The surface covered by this nanobody lay where the two ends of the target, a CinA family protein from Acholeplasma, came together. It took in the C-terminal helix and tail, a neighbouring strand and the start of the N-terminal helix.

Target sequence: MKNIVEILIEKKLTLSCAESITGGNLIGTLIKIPNASLVIKESFVVYSDEAKHEILNIPLEVIEKNGVVSREVARFMAKNLHEKTHADIAISTTGYASGNFPHHAYVGIYYQGEIFLYHKDFNENQSREQNIEELVQYIITLLPEIIV

Starting nanobody: QVQLVESGGGLVQAGDSLRLSCAASGRTSSGRTTGWFRQALGKEREFVAVILRINDNTYYTDSVKGRFTISRDNAKNTVYLQMNSLKPEDTAVYYCARLRRGGDPLSRDPSAYAYWGQGTQVTVSS

Predicted starting complex, target first:
Amino acid sequence: MKNIVEILIEKKLTLSCAESITGGNLIGTLIKIPNASLVIKESFVVYSDEAKHEILNIPLEVIEKNGVVSREVARFMAKNLHEKTHADIAISTTGYASGNFPHHAYVGIYYQGEIFLYHKDFNENQSREQNIEELVQYIITLLPEIIV
Amino acid sequence: QVQLVESGGGLVQAGDSLRLSCAASGRTSSGRTTGWFRQALGKEREFVAVILRINDNTYYTDSVKGRFTISRDNAKNTVYLQMNSLKPEDTAVYYCARLRRGGDPLSRDPSAYAYWGQGTQVTVSS
Repeated sequence: MKNIVEILIEKKLTLSCAESITGGNLIGTLIKIPNASLVIKESFVVYSDEAKHEILNIPLEVIEKNGVVSREVARFMAKNLHEKTHADIAISTTGYASGNFPHHAYVGIYYQGEIFLYHKDFNENQSREQNIEELVQYIITLLPEIIV
Repeated sequence: QVQLVESGGGLVQAGDSLRLSCAASGRTSSGRTTGWFRQALGKEREFVAVILRINDNTYYTDSVKGRFTISRDNAKNTVYLQMNSLKPEDTAVYYCARLRRGGDPLSRDPSAYAYWGQGTQVTVSS
């Protein structure tokens, strides 16, 4: 069974990440796979509303209107990451891993002019660290289903 | 187009085993994420098991864990559901389905699946 990096190499695809909730753990997991440097482009940790605006050019009114943890913010993050990096695949993460809000995340994945959007709820009995790790692994399961 | 054909259903006694097959034909990538669902009379279609494209990871609904095993033979383009220790509540029409492009392989929702077989009846008598 081919790993995700082997699939990307075979299809001559590049990948970038814009990480909020995952904080660099997504790209950090991917780079542990051999030959990742052949497919990984620049990625960004956008761990504040201002970072999303300044680095990814997301309008502050979009964040204010929809909330920073939302389907629409995840969409804009993935779209604008693609425009910034020209990566074939652009992945965004935004969510709440702990705290007083419902624990959940949105994932955006740009590929070939389309943005796929996903929502994941976390089990209340899991720690912040477990939620972040589960989200990273969840995203890795999504990629092969998009680039078929 | 891909076509999925289930086989291996039948009438059995509680405690018996059956193996269902899901053969895929047509223009499709080998090794696609494939799930089994079932629909009992008067109930909605429910998730049973899935085998993922990546690493052949498998997931099961709670009521079948330890009794059912999903597996794949890529050479035959076939997915299997081995059903052991069958119970009357396992009685249903069993469907295999292929995840739609970009579908969430962990959602367990039938709406994430695009291509469906016609189903095979499994009846477990007490």

All the structures and binding effects here came from a prediction model, not from laboratory tests. Numbering runs sequentially along each chain, with no antibody scheme. Edits were always in the binder, and each variant was compared with the baseline, the best design up to that point.

The first variant was D56S+G102S. D56 in CDR2 grazed the target's M1, while G102 in CDR3 hydrogen-bonded through its backbone to the target's Y118 and the main chain of E145. In a word, the prediction was worse, and by a lot. S56 still grazed M1, and S102 lay against F116 but lost both hydrogen bonds. R32 and R53 of the binder gained bonds to the target's I147 backbone, evidently without compensating. Even a small side chain at 102 may have displaced the loop.

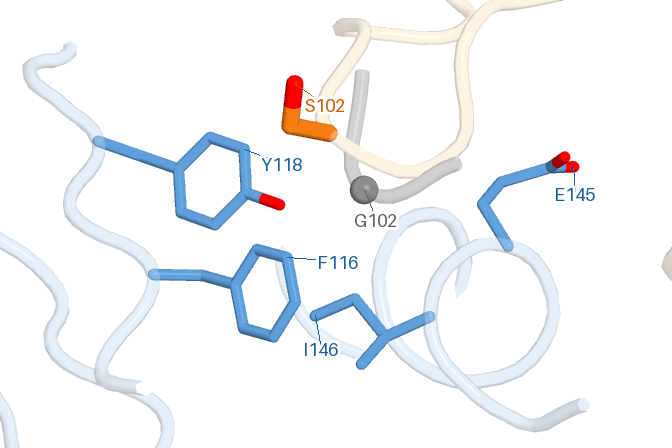
G102S near the target's F116, Y118 and E145, with the old side chain gray, the new one orange and target residues blue. The close-ups each come from a single predicted structure, whose polar contacts are dashed; a bond that most other predictions lack is treated as absent in the text.

In T33N+R101H, the original T33 of CDR1 hydrogen-bonded to the target's E145, and R101 of CDR3 bonded to the I146 backbone and rested on V148. Per the model, binding fell sharply from the baseline. The binder could not be placed reliably, so there were no new contacts to read. Histidine lacks arginine's reach, and asparagine may have presented its polar group badly.

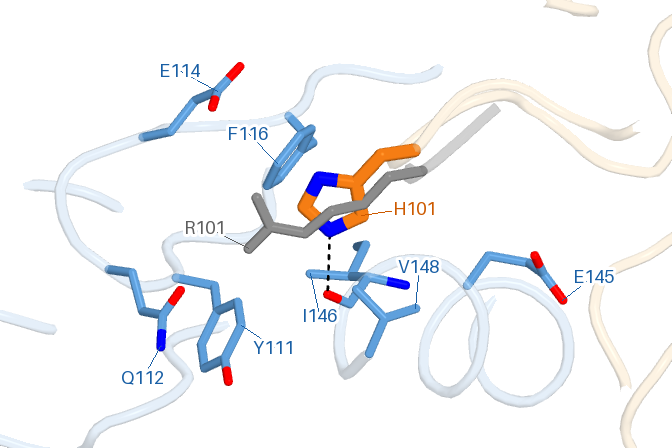
R101H beside the target's E114, I146 and V148.

R53S+P105L replaced a CDR2 arginine that bonded to the target's P144 backbone and touched V148, and a CDR3 proline that sat on T141 and E145. Carrying these edits, the binder was predicted to be badly impaired. Its position became uncertain, and I could not assign that to either edit.

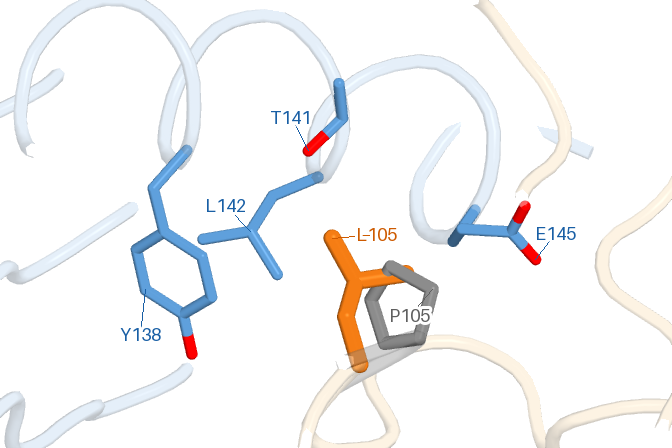
P105L with the target's Y138, T141, L142 and E145.

L52A+L99A trimmed two leucines, L52 in CDR2 against the target's T141 and L99 in CDR3 against E145. The upshot was much weaker predicted binding. No dependable complex emerged, perhaps because alanines left gaps beside the helix.

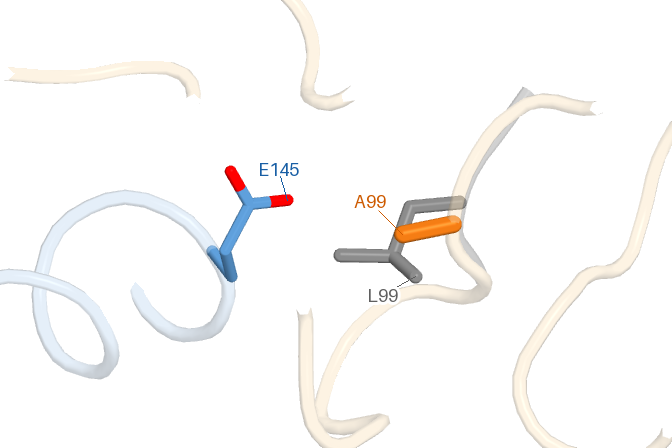
L99A next to the target's E145.

N55F+G102P changed a CDR2 asparagine that just brushed the target's M1, along with the glycine bonded to Y118 and E145. I would sum up the prediction as far worse. The model found no convincing arrangement. Proline has no backbone NH to donate and restricts the chain, a likely problem at 102, though F55 may have contributed.

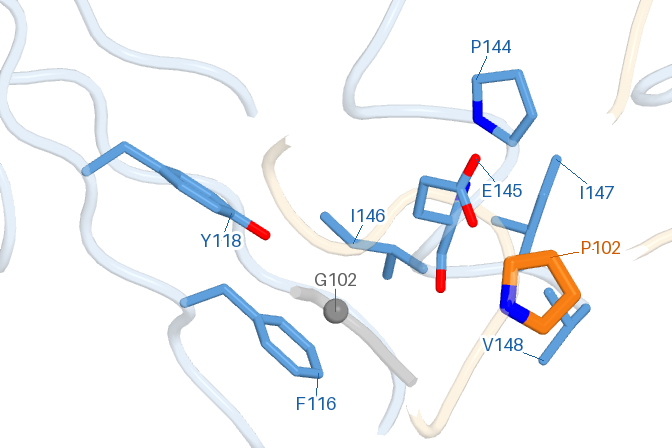
G102P, overlaid on the baseline pose, near the target's Y118 and E145.

P105F+R108P edited CDR3 twice, at the proline lying on the target's T141 and E145 and at an arginine with no lasting target contact. Modelled binding moved upward, and this became the baseline. F105 spread across the target's Y138, T141 and L142, while P108 made no consistent contact. The binder's T33, N55 and R101 also gained packing, on E145, M1 and I146 respectively. A flat nonpolar ring plausibly suited this largely hydrophobic helix face, although P108 could have helped by stiffening the loop.

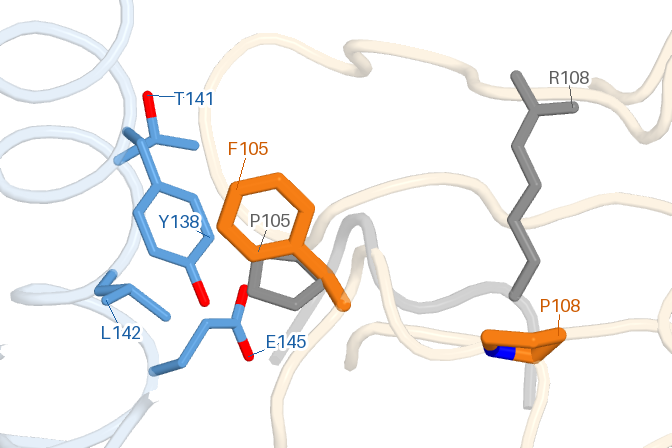
P105F+R108P, with the target's Y138, T141 and L142.

L99R+L106Y replaced the CDR3 leucines lying against the target's E145 and Y138, respectively. With this pair, the binder was severely impaired in the prediction. It had no trustworthy placement. An arginine near a glutamate looks attractive on paper, but both new side chains may have been too large for their spaces.

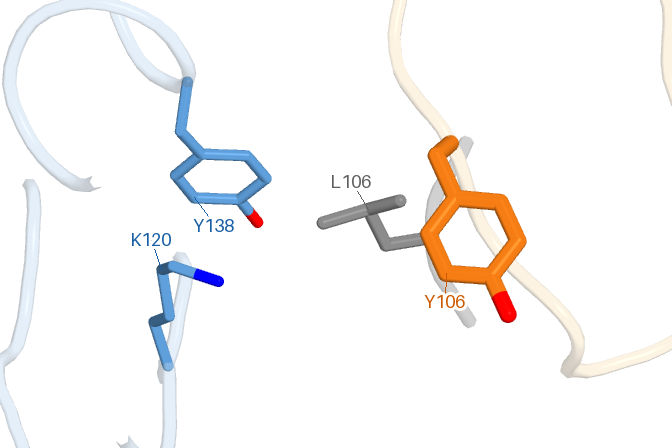
L106Y, overlaid on the baseline pose, near the target's K120 and Y138.

In D104G+F105W, the old aspartate lay against the target's Y118 and Y138 and hydrogen-bonded to the latter, and the phenylalanine covered Y138, T141 and L142. This variant was expected to bind far less well. The model could not settle on a complex. Glycine removed a side chain serving both tyrosines, and tryptophan may have overfilled the adjacent patch.

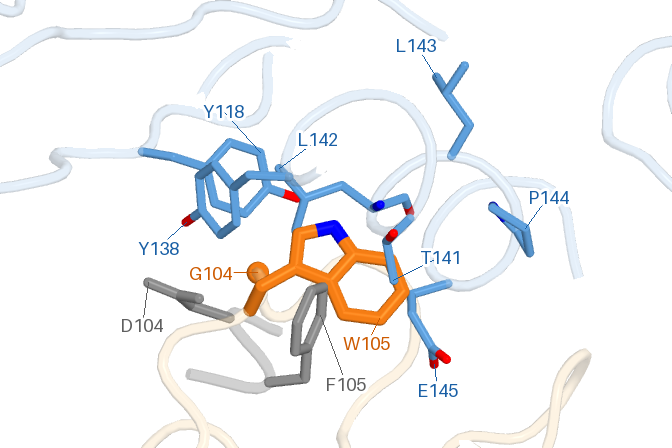
D104G+F105W, overlaid on the baseline pose, with the target's Y118, Y138 and L142.

I54F+D56G turned to CDR2, where I54 touched only the target's P144 and D56 by then had no persistent contact. The predicted result, in a word, was better, and both edits were kept. F54 retained P144 and reached N3, I4 and I7 at the target's N-terminal end. G56 stayed clear, and the binder's R53 lost its packing on V148. The ring probably helped by bridging the two helices, though added flexibility at 56 could not be excluded.

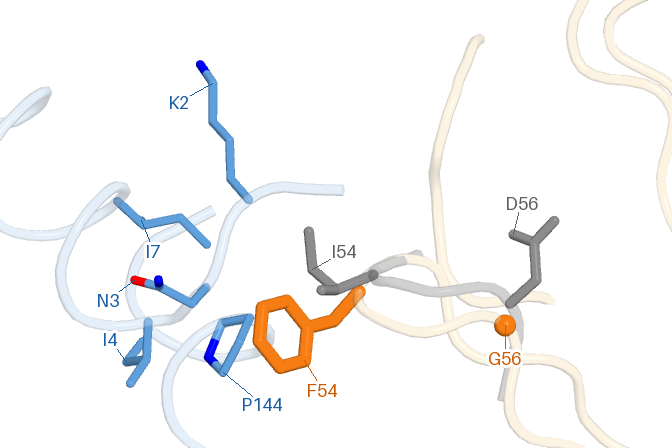
I54F+D56G, with the target's N3, I4, I7 and P144.

R53A+F54Y changed that new ring, lying on the target's N3, I4, I7 and P144, and an arginine that now only skimmed P144, E145 and V148. According to the model, binding rose, giving a new baseline. Y54 packed against I7 and P144 and hydrogen-bonded to the I4 backbone, while A53 merely brushed E145. Tyrosine seemed to keep the useful ring while adding a polar anchor. The arginine was dispensable in this setting, but the gain could not be divided between the edits.

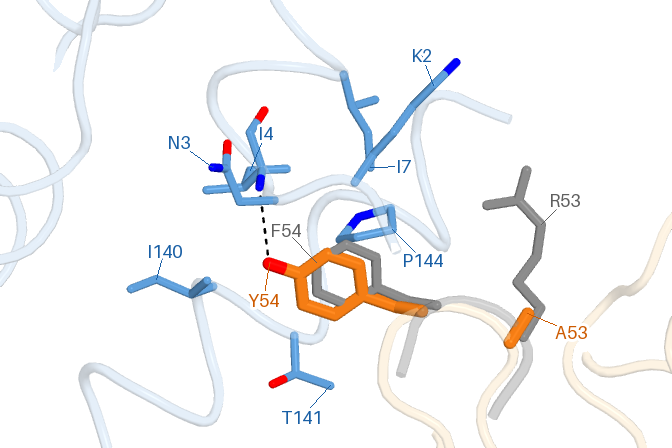
R53A+F54Y, with the target's I4, I7 and P144.

Next came L52V+R101F. L52 now made only glancing contact with the target's T141. R101 had a salt bridge to E114, hydrogen bonds to Q112 and the I146 backbone, and packing against I146 and V148. Carrying these edits, the binder was greatly weakened in the model. No reliable structure resulted. Phenylalanine could supply neither the charge nor the hydrogen bonds, which made it the likelier cause.

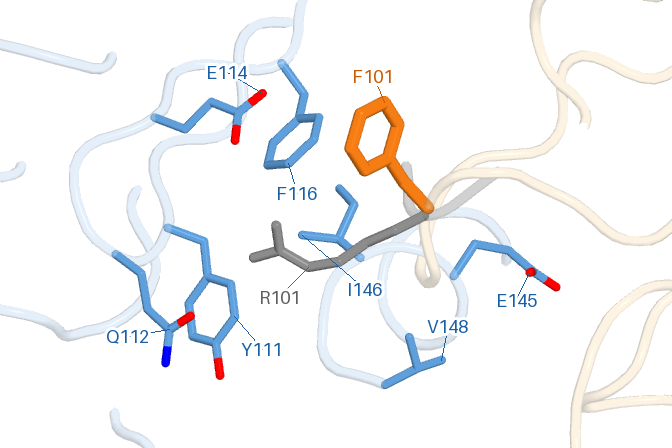
R101F, overlaid on the baseline pose, among the target's Q112, E114, I146 and V148.

Y54I+P110E restored the starting residue in place of the tyrosine that engaged the target's I4, I7 and P144, and replaced a CDR3 proline with no regular target contact. Here the variant was predicted to bind less well. I54 reached only P144, and E110 stayed off the interface. Losing the link to the N-terminal helix was the simplest explanation, and it supported the case for a ring at 54.

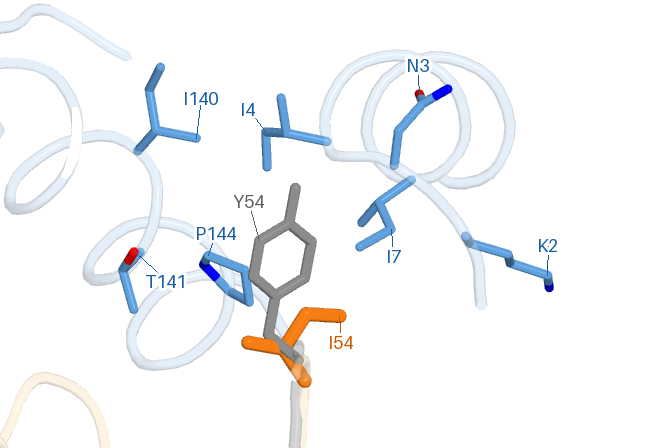
Y54I with the target's I4, I7 and P144.

In N55L+G103F, the original asparagine rested on the target's M1, and the CDR3 glycine lightly touched Y118, L142 and E145. My summary of this prediction would be much worse. L55 moved onto T141 and P144, and F103 only grazed Y118. The binder's L52, A53 and Y54 picked up contacts with E145 or V148, but Y54 lost its bond to I4, and L99 and G102 lost their hold on E145. The binder appeared to have shifted, trading established contacts for poorer ones.

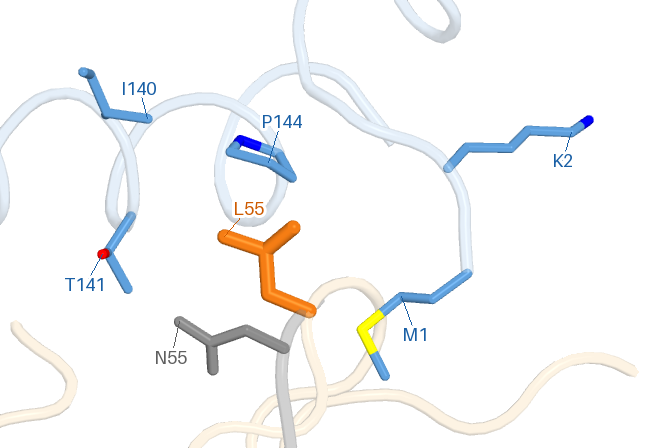
N55L with the target's M1, T141 and P144.

L99W+L106G enlarged the leucine against the target's E145 and removed the one against Y138. Computed binding dropped steeply below the baseline. The binder's placement was unresolved, possibly through crowding at 99 and lost packing at 106. Neither leucine had tolerated a larger or a smaller replacement, albeit always in paired edits.

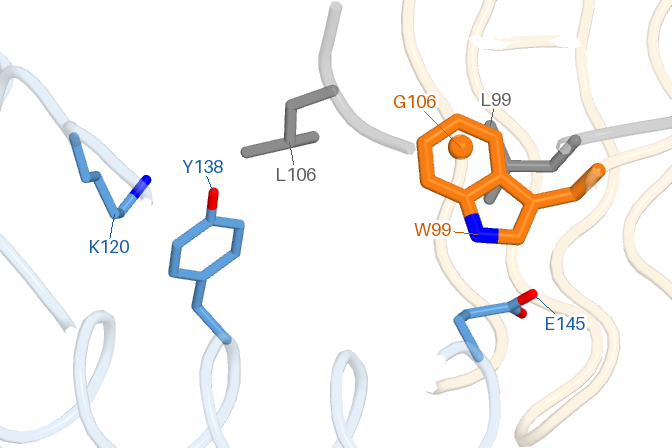
L99W+L106G, overlaid on the baseline pose, with the target's Y138 and E145.

Y54V+G102Y replaced the tyrosine on the target's I4, I7 and P144 and the glycine bonded to Y118 and E145. With these edits, predicted binding was heavily impaired. The model offered no credible complex. Valine was probably too short to span the helices, and a ring at 102 probably kept the backbone from its partners.

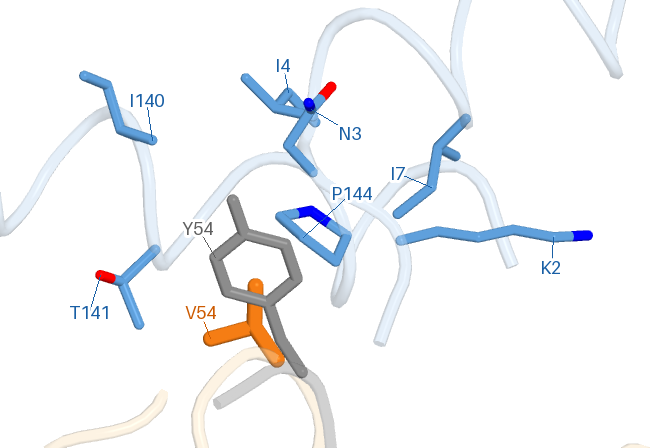
Y54V, overlaid on the baseline pose, near the target's I4, I7 and P144.

Y54K+G102L altered the same two residues, with the same starting contacts. The story here was a large predicted loss of binding. Again the arrangement was uncertain. Lysine brought a charge toward the target's nonpolar I7 and P144, and leucine, like every replacement for G102, added bulk where there seemed to be no room.

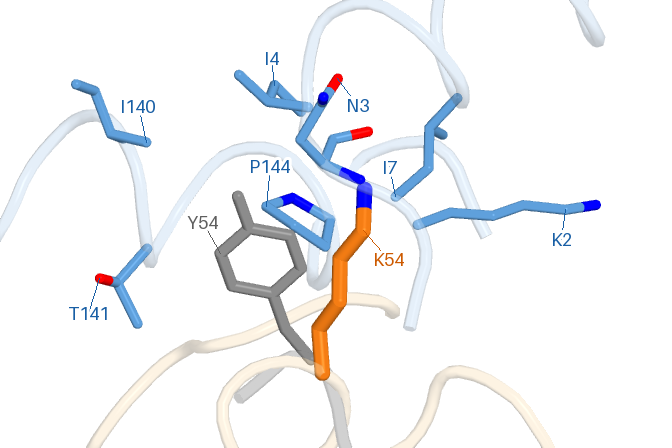
Y54K, overlaid on the baseline pose, near the target's I4, I7 and P144.

Y54M+F105Y changed both introduced rings, one on the target's I4, I7 and P144 and the other on Y138, T141 and L142. In brief, the model rated it far worse. It gave no firm placement. Methionine lacked both the ring and the hydroxyl of Y54, while the extra hydroxyl at 105 may have been hard to bury.

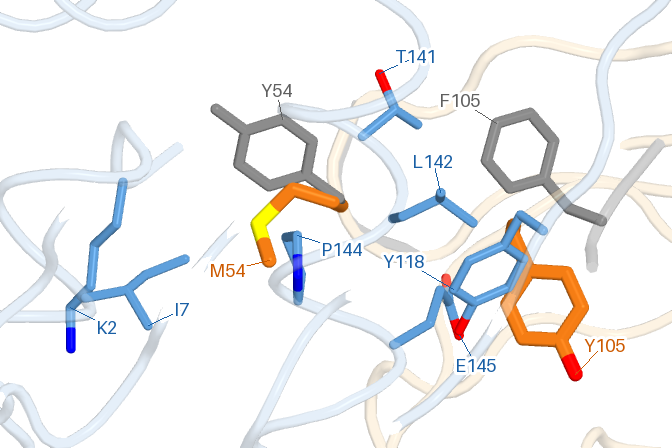
Y54M+F105Y, overlaid on the baseline pose, with the target's I7, T141, L142 and P144.

R32Y+N55V replaced a CDR1 arginine resting on the target's V148 and the asparagine on M1. Per the model, binding went a long way down. Y32 held no stable contact, while V55 lay on P144 and bonded through its backbone to E145. CDR2 again gathered around the target's E145, and Y54 lost its bond to I4 as L99 and G102 lost E145. The resemblance to N55L+G103F suggested that a hydrophobic residue at 55 drew the binder out of register.

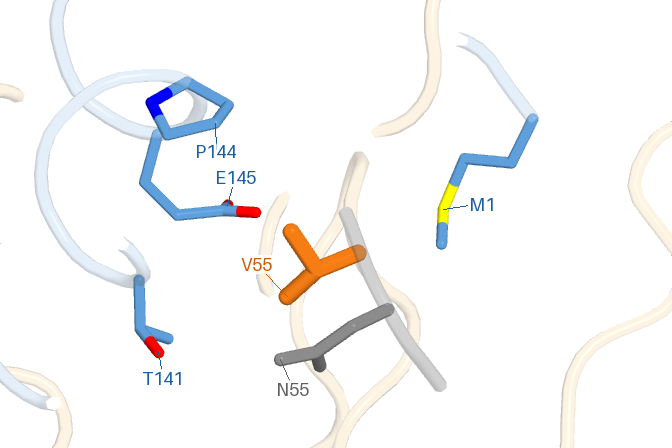
N55V with the target's M1, P144 and E145.

The best design overall was therefore the baseline reached with R53A+F54Y, which differed from the start by R53A+I54Y+D56G+P105F+R108P. It was predicted to bind far better than the starting nanobody, with a confidently modelled interface.

Final nanobody: QVQLVESGGGLVQAGDSLRLSCAASGRTSSGRTTGWFRQALGKEREFVAVILAYNGNTYYTDSVKGRFTISRDNAKNTVYLQMNSLKPEDTAVYYCARLRRGGDFLSPDPSAYAYWGQGTQVTVSS

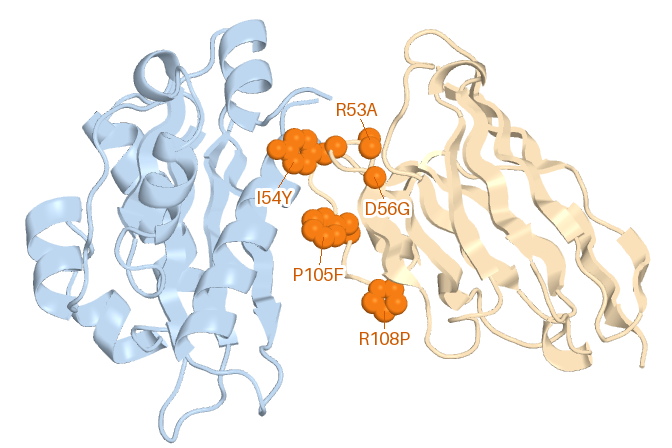
The whole final complex, with the target pale blue, the binder pale orange and side chains that differ from the start as orange spheres.

The predictions favored two aromatic contacts on this target. One was a tyrosine at binder position 54, spanning the target's I7 and P144 and bonding to the I4 backbone, with phenylalanine also serving. The other was a phenylalanine at 105, covering Y138, T141 and L142. Around them, the favored binder kept G102 for backbone bonds to Y118 and E145, R101 for the acidic E114 and its neighbours, and D104 for the two target tyrosines. T33 and L99 met the target's E145, L106 lay on Y138, N55 on M1 and R32 on V148.

The predictions argued against any side chain at 102, a hydrophobic residue at 55, a non-aromatic one at 54, losing the arginine at 101, resizing the leucines at 99 and 106, or using leucine, tyrosine or tryptophan at 105. Since every variant paired two edits, these preferences remained inferences, firmest at 54 and 102, where several replacements pointed the same way.